The target was a cupin domain-containing protein: MTSYRLVDAADFEGRRKPVARELGARAVKLNQFDSQPGQGGHEHDERESGQEEVYVALRGSGVLRVDGEEVPLEPGRYVLVEPEATRQVVAGPEGLSYAVVGAVVESGS

The starting binder was a nanobody, numbered sequentially rather than by an antibody scheme: QVQLQESGGGLVQAGGSLRLSCAASGNISKIVYVGWYRQAPGKEREFVAAISNRLIAYYADSVKGRFTISRDNAKNTVYLQMNSLKPEDTAVYYCASIARGYWGQGTQVTVSS

This is the structural model for those sequences.
């Protein structure tokens, strides 16, 4: 018995790869997306979930649009998006593989 | 919010050259990818070239070596230099903001043999 679990991105079909769910993670949300050139996700926010999200490019390049502003998304860049912000990722001309790591923002008091 | 206007199209003989311009009404430095697409009659729009705000250029295989894309942020303009034109290059050429899905009204390029 080991103290870890693994999956490979190749084990998933389709653009969206629910990595954390397949691993059985209990606290961490993580999805990988493999987008074709020019392909975009849905524009949305995370108000209902209350999750903050970190966007991470793995290969290729693209754009993260946040509240109408374009932020270049490329390997080595990390972007935190607050739950209330409207966001959308669009792959650049070579395509984009990226991950989104999420967790609920805990209010302190 | 950003408007794109193409110019520079026209009629040219095979082997000739044309330079297309794409002028932006807003600050082009806020647009990561600007590209050129083309559509021939009865065909779907196809990708031609794109350039990033870091000046990295991308080309479709069919135009590589003949077309050069460039970007002048001071003039809010993107250019497509088209050399060694072929009749197959005949199309309406559109400038587009890739991530925003905006494009201009197009400029006709006609290459005669």
């Amino acid at each position: 018995m080991t103290s870890y679990r693994l999956v490979d991105a190749a084990d998933f079909e389709g653009r969206r790869k629910p990595v954390a769910r397949e691993l059985g993670a209990r606290a961490v949300k993580l999805n990988q997306f493999d987008s074709q050139p020019g392909q975009g996700g849905h524009e949305h926010d995370e108000r209902e979930s209350g999750q903050e999200e970190v966007y991470v490019a793995l290969r290729g390049s693209g754009v993260l649009r946040v509240d109408g502003e374009e932020v270049p998304l490329e390997p080595g860049r990390y972007v935190l998006v607050e739950p209330e912000a409207t966001r959308q990722v669009v792959a650049g001309p070579e395509g984009l593989s990226y991950a989104v790591v999420g967790a609920v923002v805990e209010s302190g008091s | 919010q950003v408007q794109l206007q193409e110019s520079g199209g026209g009629l040219v003989q095979a082997g000739g050259s044309l330079r297309l311009s794409c002028a932006a009404s807003g600050n082009i430095s806020k647009i990561v990818y600007v590209g050129w697409y083309r559509q021939a009659p009865g065909k779907e729009r196809e990708f031609v070239a794109a350039i990033s705000n870091r000046l990295i250029a991308y080309y479709a295989d069919s135009v590589k070596g003949r077309f050069t894309i460039s970007r002048d942020n001071a003039k809010n303009t993107v250019y497509l230099q088209m050399n060694s034109l072929k009749p197959e290059d005949t199309a309406v050429y559109y400038c587009a903001s890739i991530a925003r899905g905006y494009w201009g009204q197009g400029t006709q390029v006609t290459v005669s043999s």

All structures and effects on binding described here came from computation, not experiment.

The first variant changed the binder's Y33 to histidine (Y33H, in CDR1) and was predicted to be strongly deleterious. Y33 had lain against target G62, V63, G92 and P93 and formed a hydrogen bond with target S61. With histidine, the binder could not be placed reliably on the target. The smaller, more polar ring was probably a poor cover for this largely nonpolar patch. The starting design remained the parent.

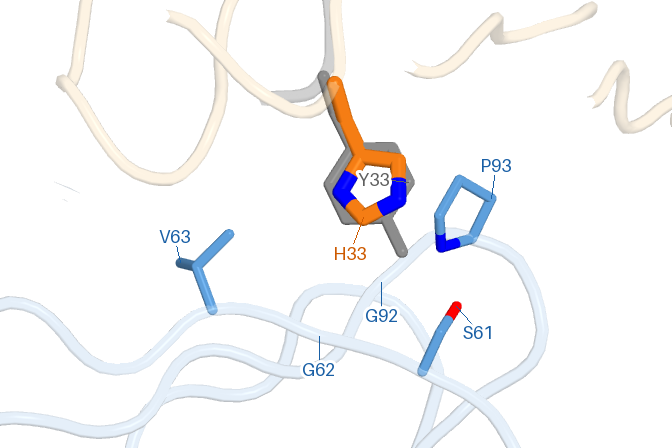
Y33H beside target S61, G62, V63, G92 and P93, with the old side chain gray, the new one orange and target residues blue. The close-ups each come from a single predicted structure, whose polar contacts are dashed; some don't hold up in repeat predictions, and the text doesn't count them.

N53Y, in CDR2, was predicted to be beneficial. The asparagine had made no consistent contact with the target, whereas the tyrosine rested on target P72 and hydrogen-bonded to target E74 and R77. Tyrosine seemed to suit the site by offering a flat face to the proline while extending a hydroxyl toward the charged loop residues. This variant became the parent.

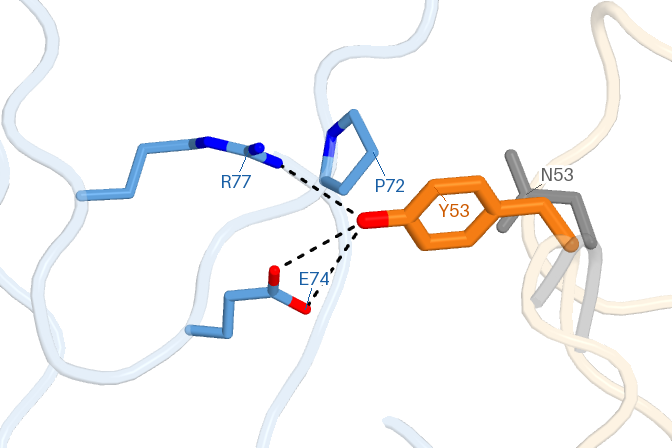
N53Y with target P72, E74 and R77.

Changing the same position to leucine, Y53L, was predicted to be deleterious. L53 only grazed target P72, and its side chain could not form the hydrogen bonds to E74 and R77. Elsewhere, binder I98 lost its contact with target P93. Hydrophobic character alone apparently could not replace the reach and polar tip of tyrosine, so Y53 stayed.

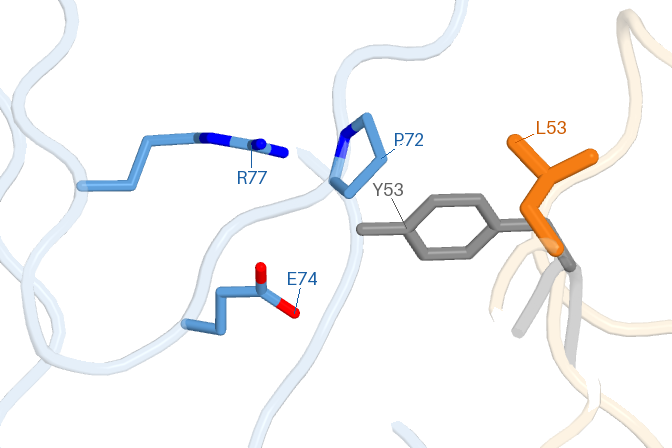
Y53L with target P72, E74 and R77.

At the neighboring CDR2 position, R54K was predicted to be neutral. R54 formed a salt bridge with target E74 but also sat near the positive charge of target R77. Lysine kept the salt bridge without that close approach, yet brought no net gain. Either basic residue appeared adequate, and the parent kept its arginine.

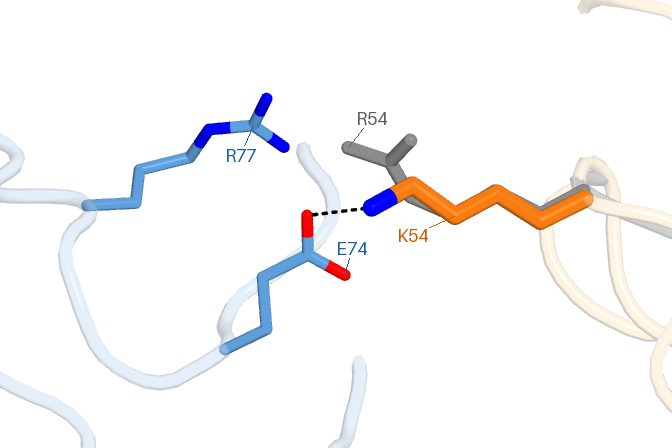
R54K beside target E74 and R77.

The variant carrying Y53I was predicted to be deleterious. Like leucine, isoleucine made only marginal contact with target P72 and gave up the hydrogen bonds to E74 and R77. Binder I98 again came away from target P93, and added packing between binder R54 and target E74 did not compensate. Rearranging the branches of an aliphatic side chain evidently did not supply what tyrosine had offered.

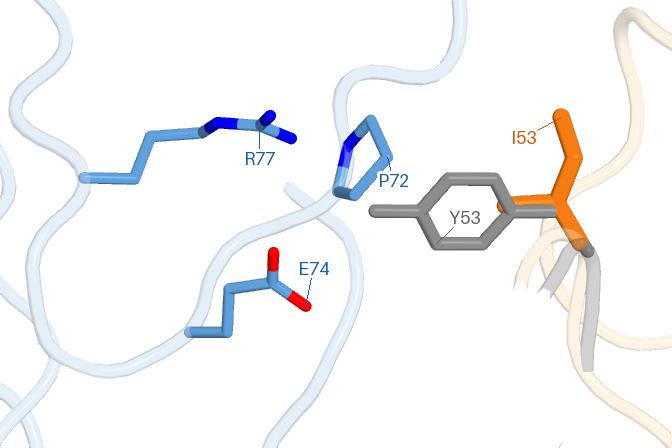
Y53I with target P72, E74 and R77.

R54T in CDR2 and I98L in CDR3, made together, were predicted to be deleterious. Threonine, short and uncharged, lost the salt bridge to target E74 and found no lasting contact in its place. L98 lay against target P93 as isoleucine had. The missing salt bridge was the likelier cause, although this variant alone could not separate the changes. Neither was kept.

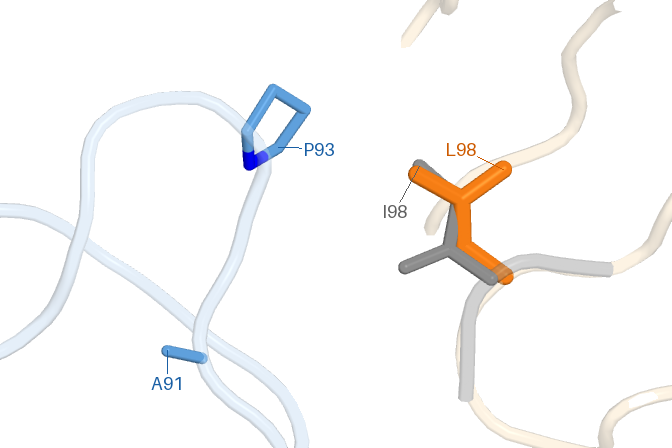
I98L near target A91 and P93.

In CDR1, I31P was predicted to be strongly deleterious. Both the old and the new residue merely brushed target E70, so the contacts did not explain the result. Proline restricts the backbone and lacks an amide hydrogen, and it may have disturbed the loop that presented binder V32 and Y33 to the target.

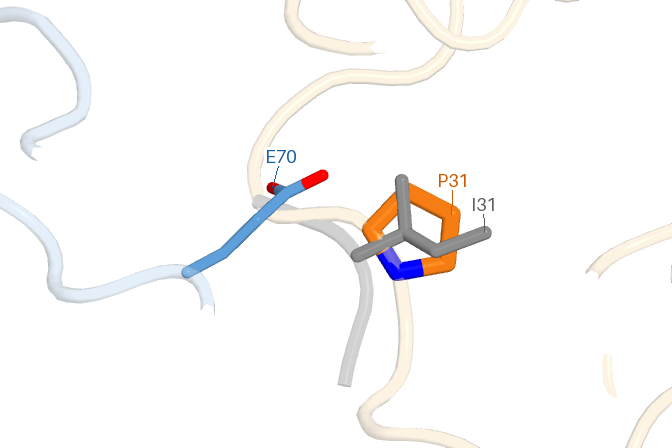
I31P beside target E70.

The next variant combined I31W with Y33F and was predicted to be beneficial. W31 had no more than the faint contact with target E70 that isoleucine had made. F33 gave up the hydrogen bond to target S61 but still covered G62, V63, G92 and P93, suggesting that the ring mattered more than the hydroxyl. Binder A50 gained contact with target P93 while binder I98 lost it, and binder Y58 gained a hydrogen bond to target E94. The benefit could not be assigned to either change alone, and both passed into the new parent.

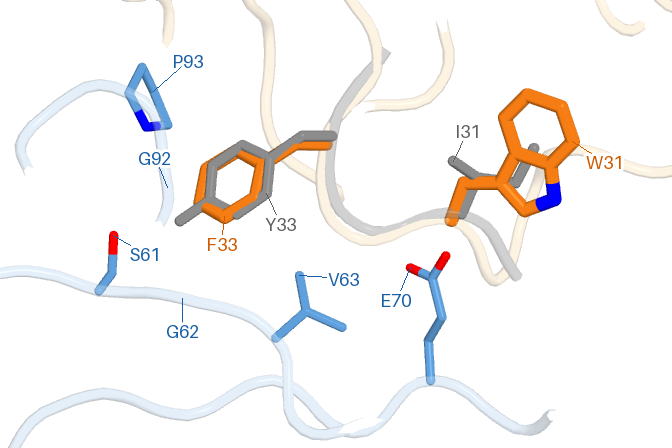
Y33F and I31W with target S61, G62, V63, E70, G92 and P93.

Made in this parent, Y53S was predicted to be strongly deleterious. Serine retained a hydroxyl, but it scarcely reached target P72 and formed no hydrogen bond to E74 or R77. Taken with the leucine and isoleucine variants, this suggested that the position needed both a broad packing surface and a polar group held far from the backbone.

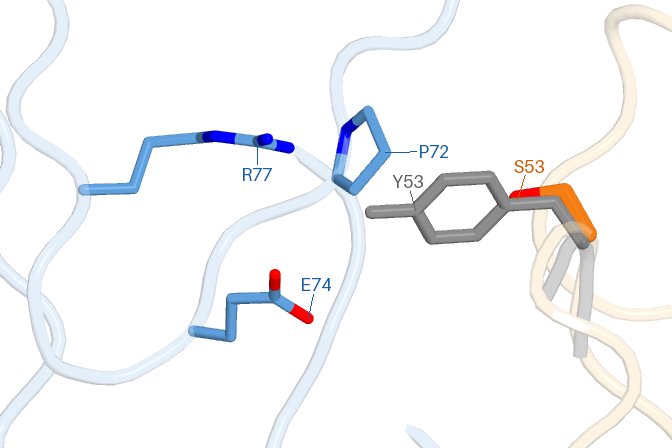
Y53S with target P72, E74 and R77.

Pairing V32Q in CDR1 with A99I in CDR3 was predicted to be strongly deleterious. In the parent, V32 nestled against target V63 and P72 while its backbone hydrogen-bonded to E70, and A99 fitted against target V63, R65 and V90. The variant yielded no dependable binding arrangement. A longer polar residue and a bulkier nonpolar one could each have spoiled the close fit against these target strands, but their effects were not separable.

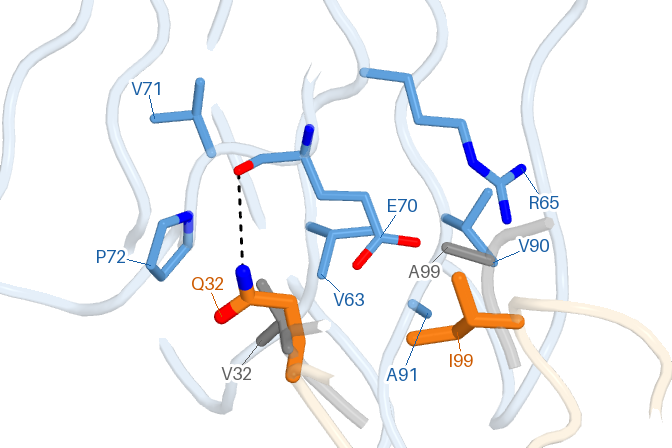
A99I and V32Q among target V63, R65, E70, P72 and V90.

A variant with K30N in CDR1 and Y58Q in CDR2 was predicted to be strongly deleterious. Position 30 stayed at the fringe of target E70. Y58 had leaned on target P93 and E94 and hydrogen-bonded to E94; glutamine kept the P93 contact and bonded to the backbone of E94, but no longer packed against that residue. Loss of the aromatic surface was a plausible cause, though a contribution from K30N could not be excluded.

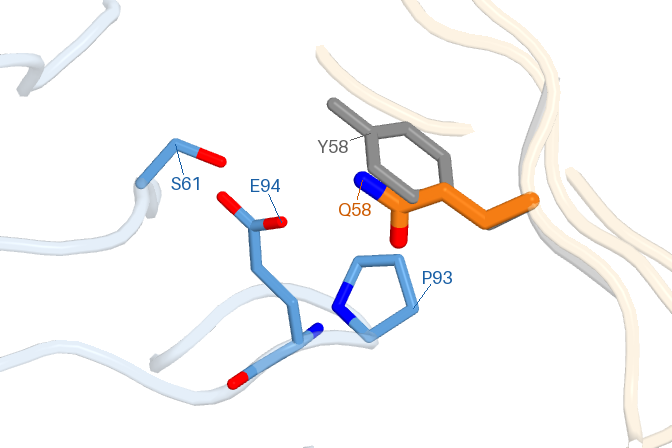
Y58Q with target S61, P93 and E94.

The CDR3 change S97N was predicted to be beneficial. Serine had no persistent partner on the target, while asparagine formed a hydrogen bond with target E70. Binder R100 also gained a hydrogen bond to the backbone of target G68. The longer amide side chain probably brought a donor within reach of the glutamate. N97 was carried forward in the new parent.

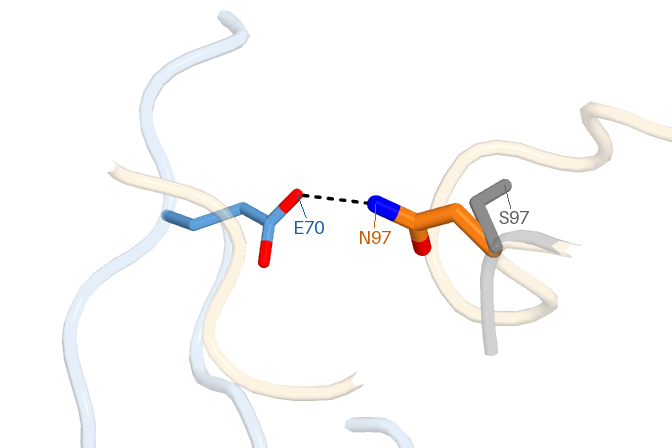
S97N beside target E70.

On its own, I98L was predicted to be neutral. In this parent I98 sat against target G38. Leucine loosened that contact, and binder R100 lost its hydrogen bond to target G68, without an evident cost. This tolerance pointed to R54T as the harmful member of the earlier pair, although the parent had changed since then. I98 was retained.

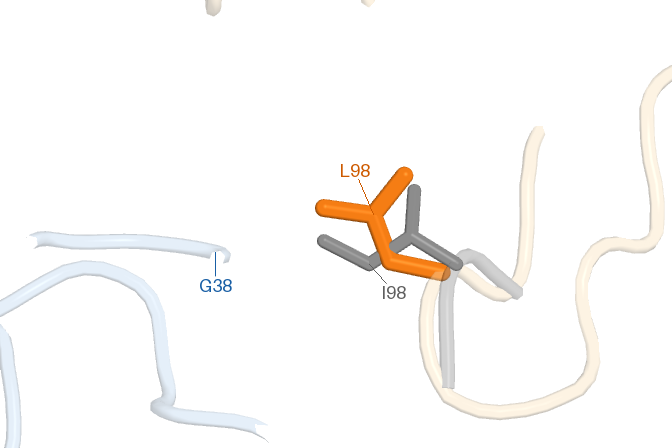
I98L near target G38.

Enlarging binder V32 with V32Y was predicted to be strongly deleterious. Tyrosine preserved the contacts with target V63 and P72 and the backbone hydrogen bond to E70, and it added contact with G62 and a hydrogen bond to E74. However, binder Y53 lost its hydrogen bonds to target E74 and R77, and binder Y58 lost its bond to target E94. The large ring seemed to win its contacts at the expense of CDR2, a reason to judge a change across the whole interface.

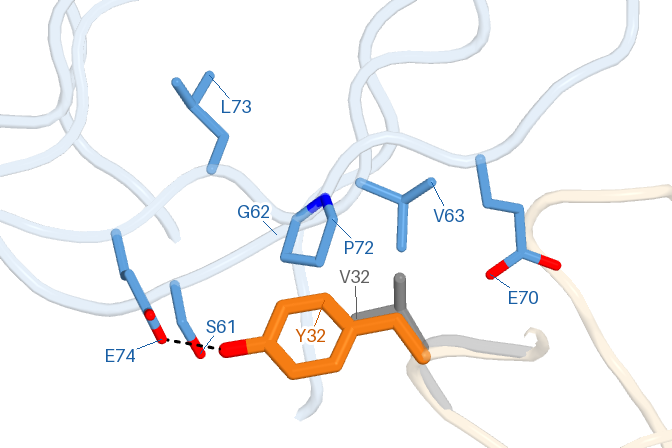
V32Y among target G62, V63, E70, P72 and E74.

Shrinking the same residue with V32A was predicted to be deleterious. Alanine still met target V63 and P72 and kept the backbone hydrogen bond to E70, but binder F33 and A99 both lost contact with target V63. Valine appeared to be large enough to support this nonpolar cluster and small enough to leave nearby hydrogen bonds intact.

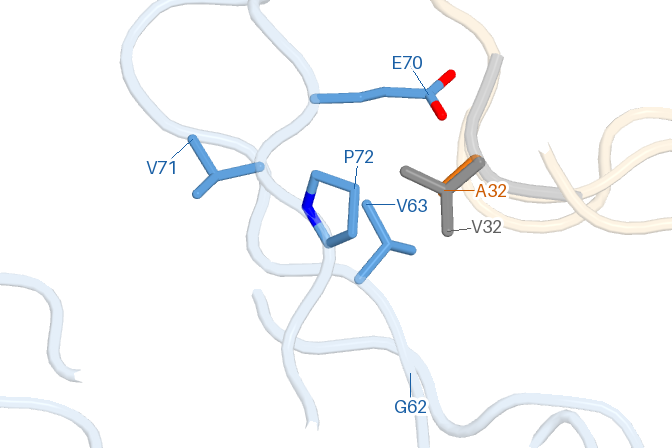
V32A among target G62, V63, E70, V71 and P72.

K30R, in CDR1, was predicted to be neutral. Arginine, like lysine, made only glancing contact with target E70. Exchanging one long, positive side chain for another at the edge of the interface presumably altered little, and the parent stood.

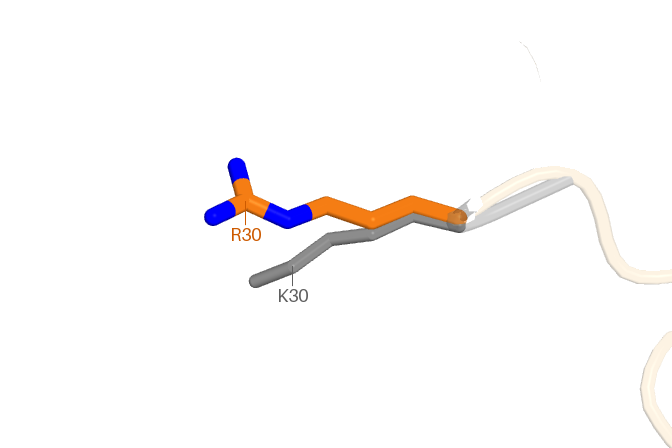
K30R, with no target residue near enough to be drawn.

The best design carried I31W, Y33F, N53Y and S97N. It was predicted to be a large improvement on the start, with a confidently modelled interface.

Its sequence was: QVQLQESGGGLVQAGGSLRLSCAASGNISKWVFVGWYRQAPGKEREFVAAISYRLIAYYADSVKGRFTISRDNAKNTVYLQMNSLKPEDTAVYYCANIARGYWGQGTQVTVSS

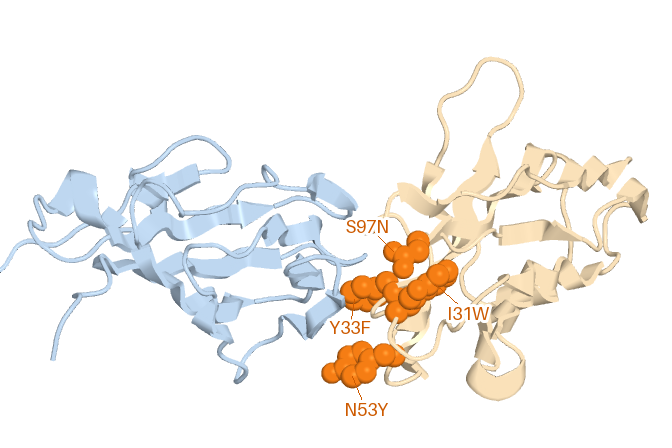
The final complex, with the target pale blue, the binder pale orange and side chains that differ from the start as orange spheres.

Against this target, the predictions favored a snug nonpolar fit over target G62, V63, P72, V90, G92 and P93. On the binder, that meant a medium-sized valine at position 32 and a hydrophobic aromatic ring at 33, where the hydroxyl was dispensable. The small A99 and the aromatic Y58 extended this surface, although each was changed only alongside another residue. Binder F47 and A50 also met target P93 but were never varied.

Around that patch, the predictions favored polar partners for the target's charged residues: tyrosine at binder position 53 to span P72 and reach E74 and R77, arginine or lysine at 54 to pair with E74, and asparagine at 97 to join binder R100 at target E70. Conservative changes were tolerated at binder positions 30 and 98, and tryptophan was accepted at 31 together with F33. The predictions argued against proline at 31, a much larger or smaller residue at 32, histidine at 33, short or aliphatic side chains at 53 and, probably, removal of the positive charge at 54.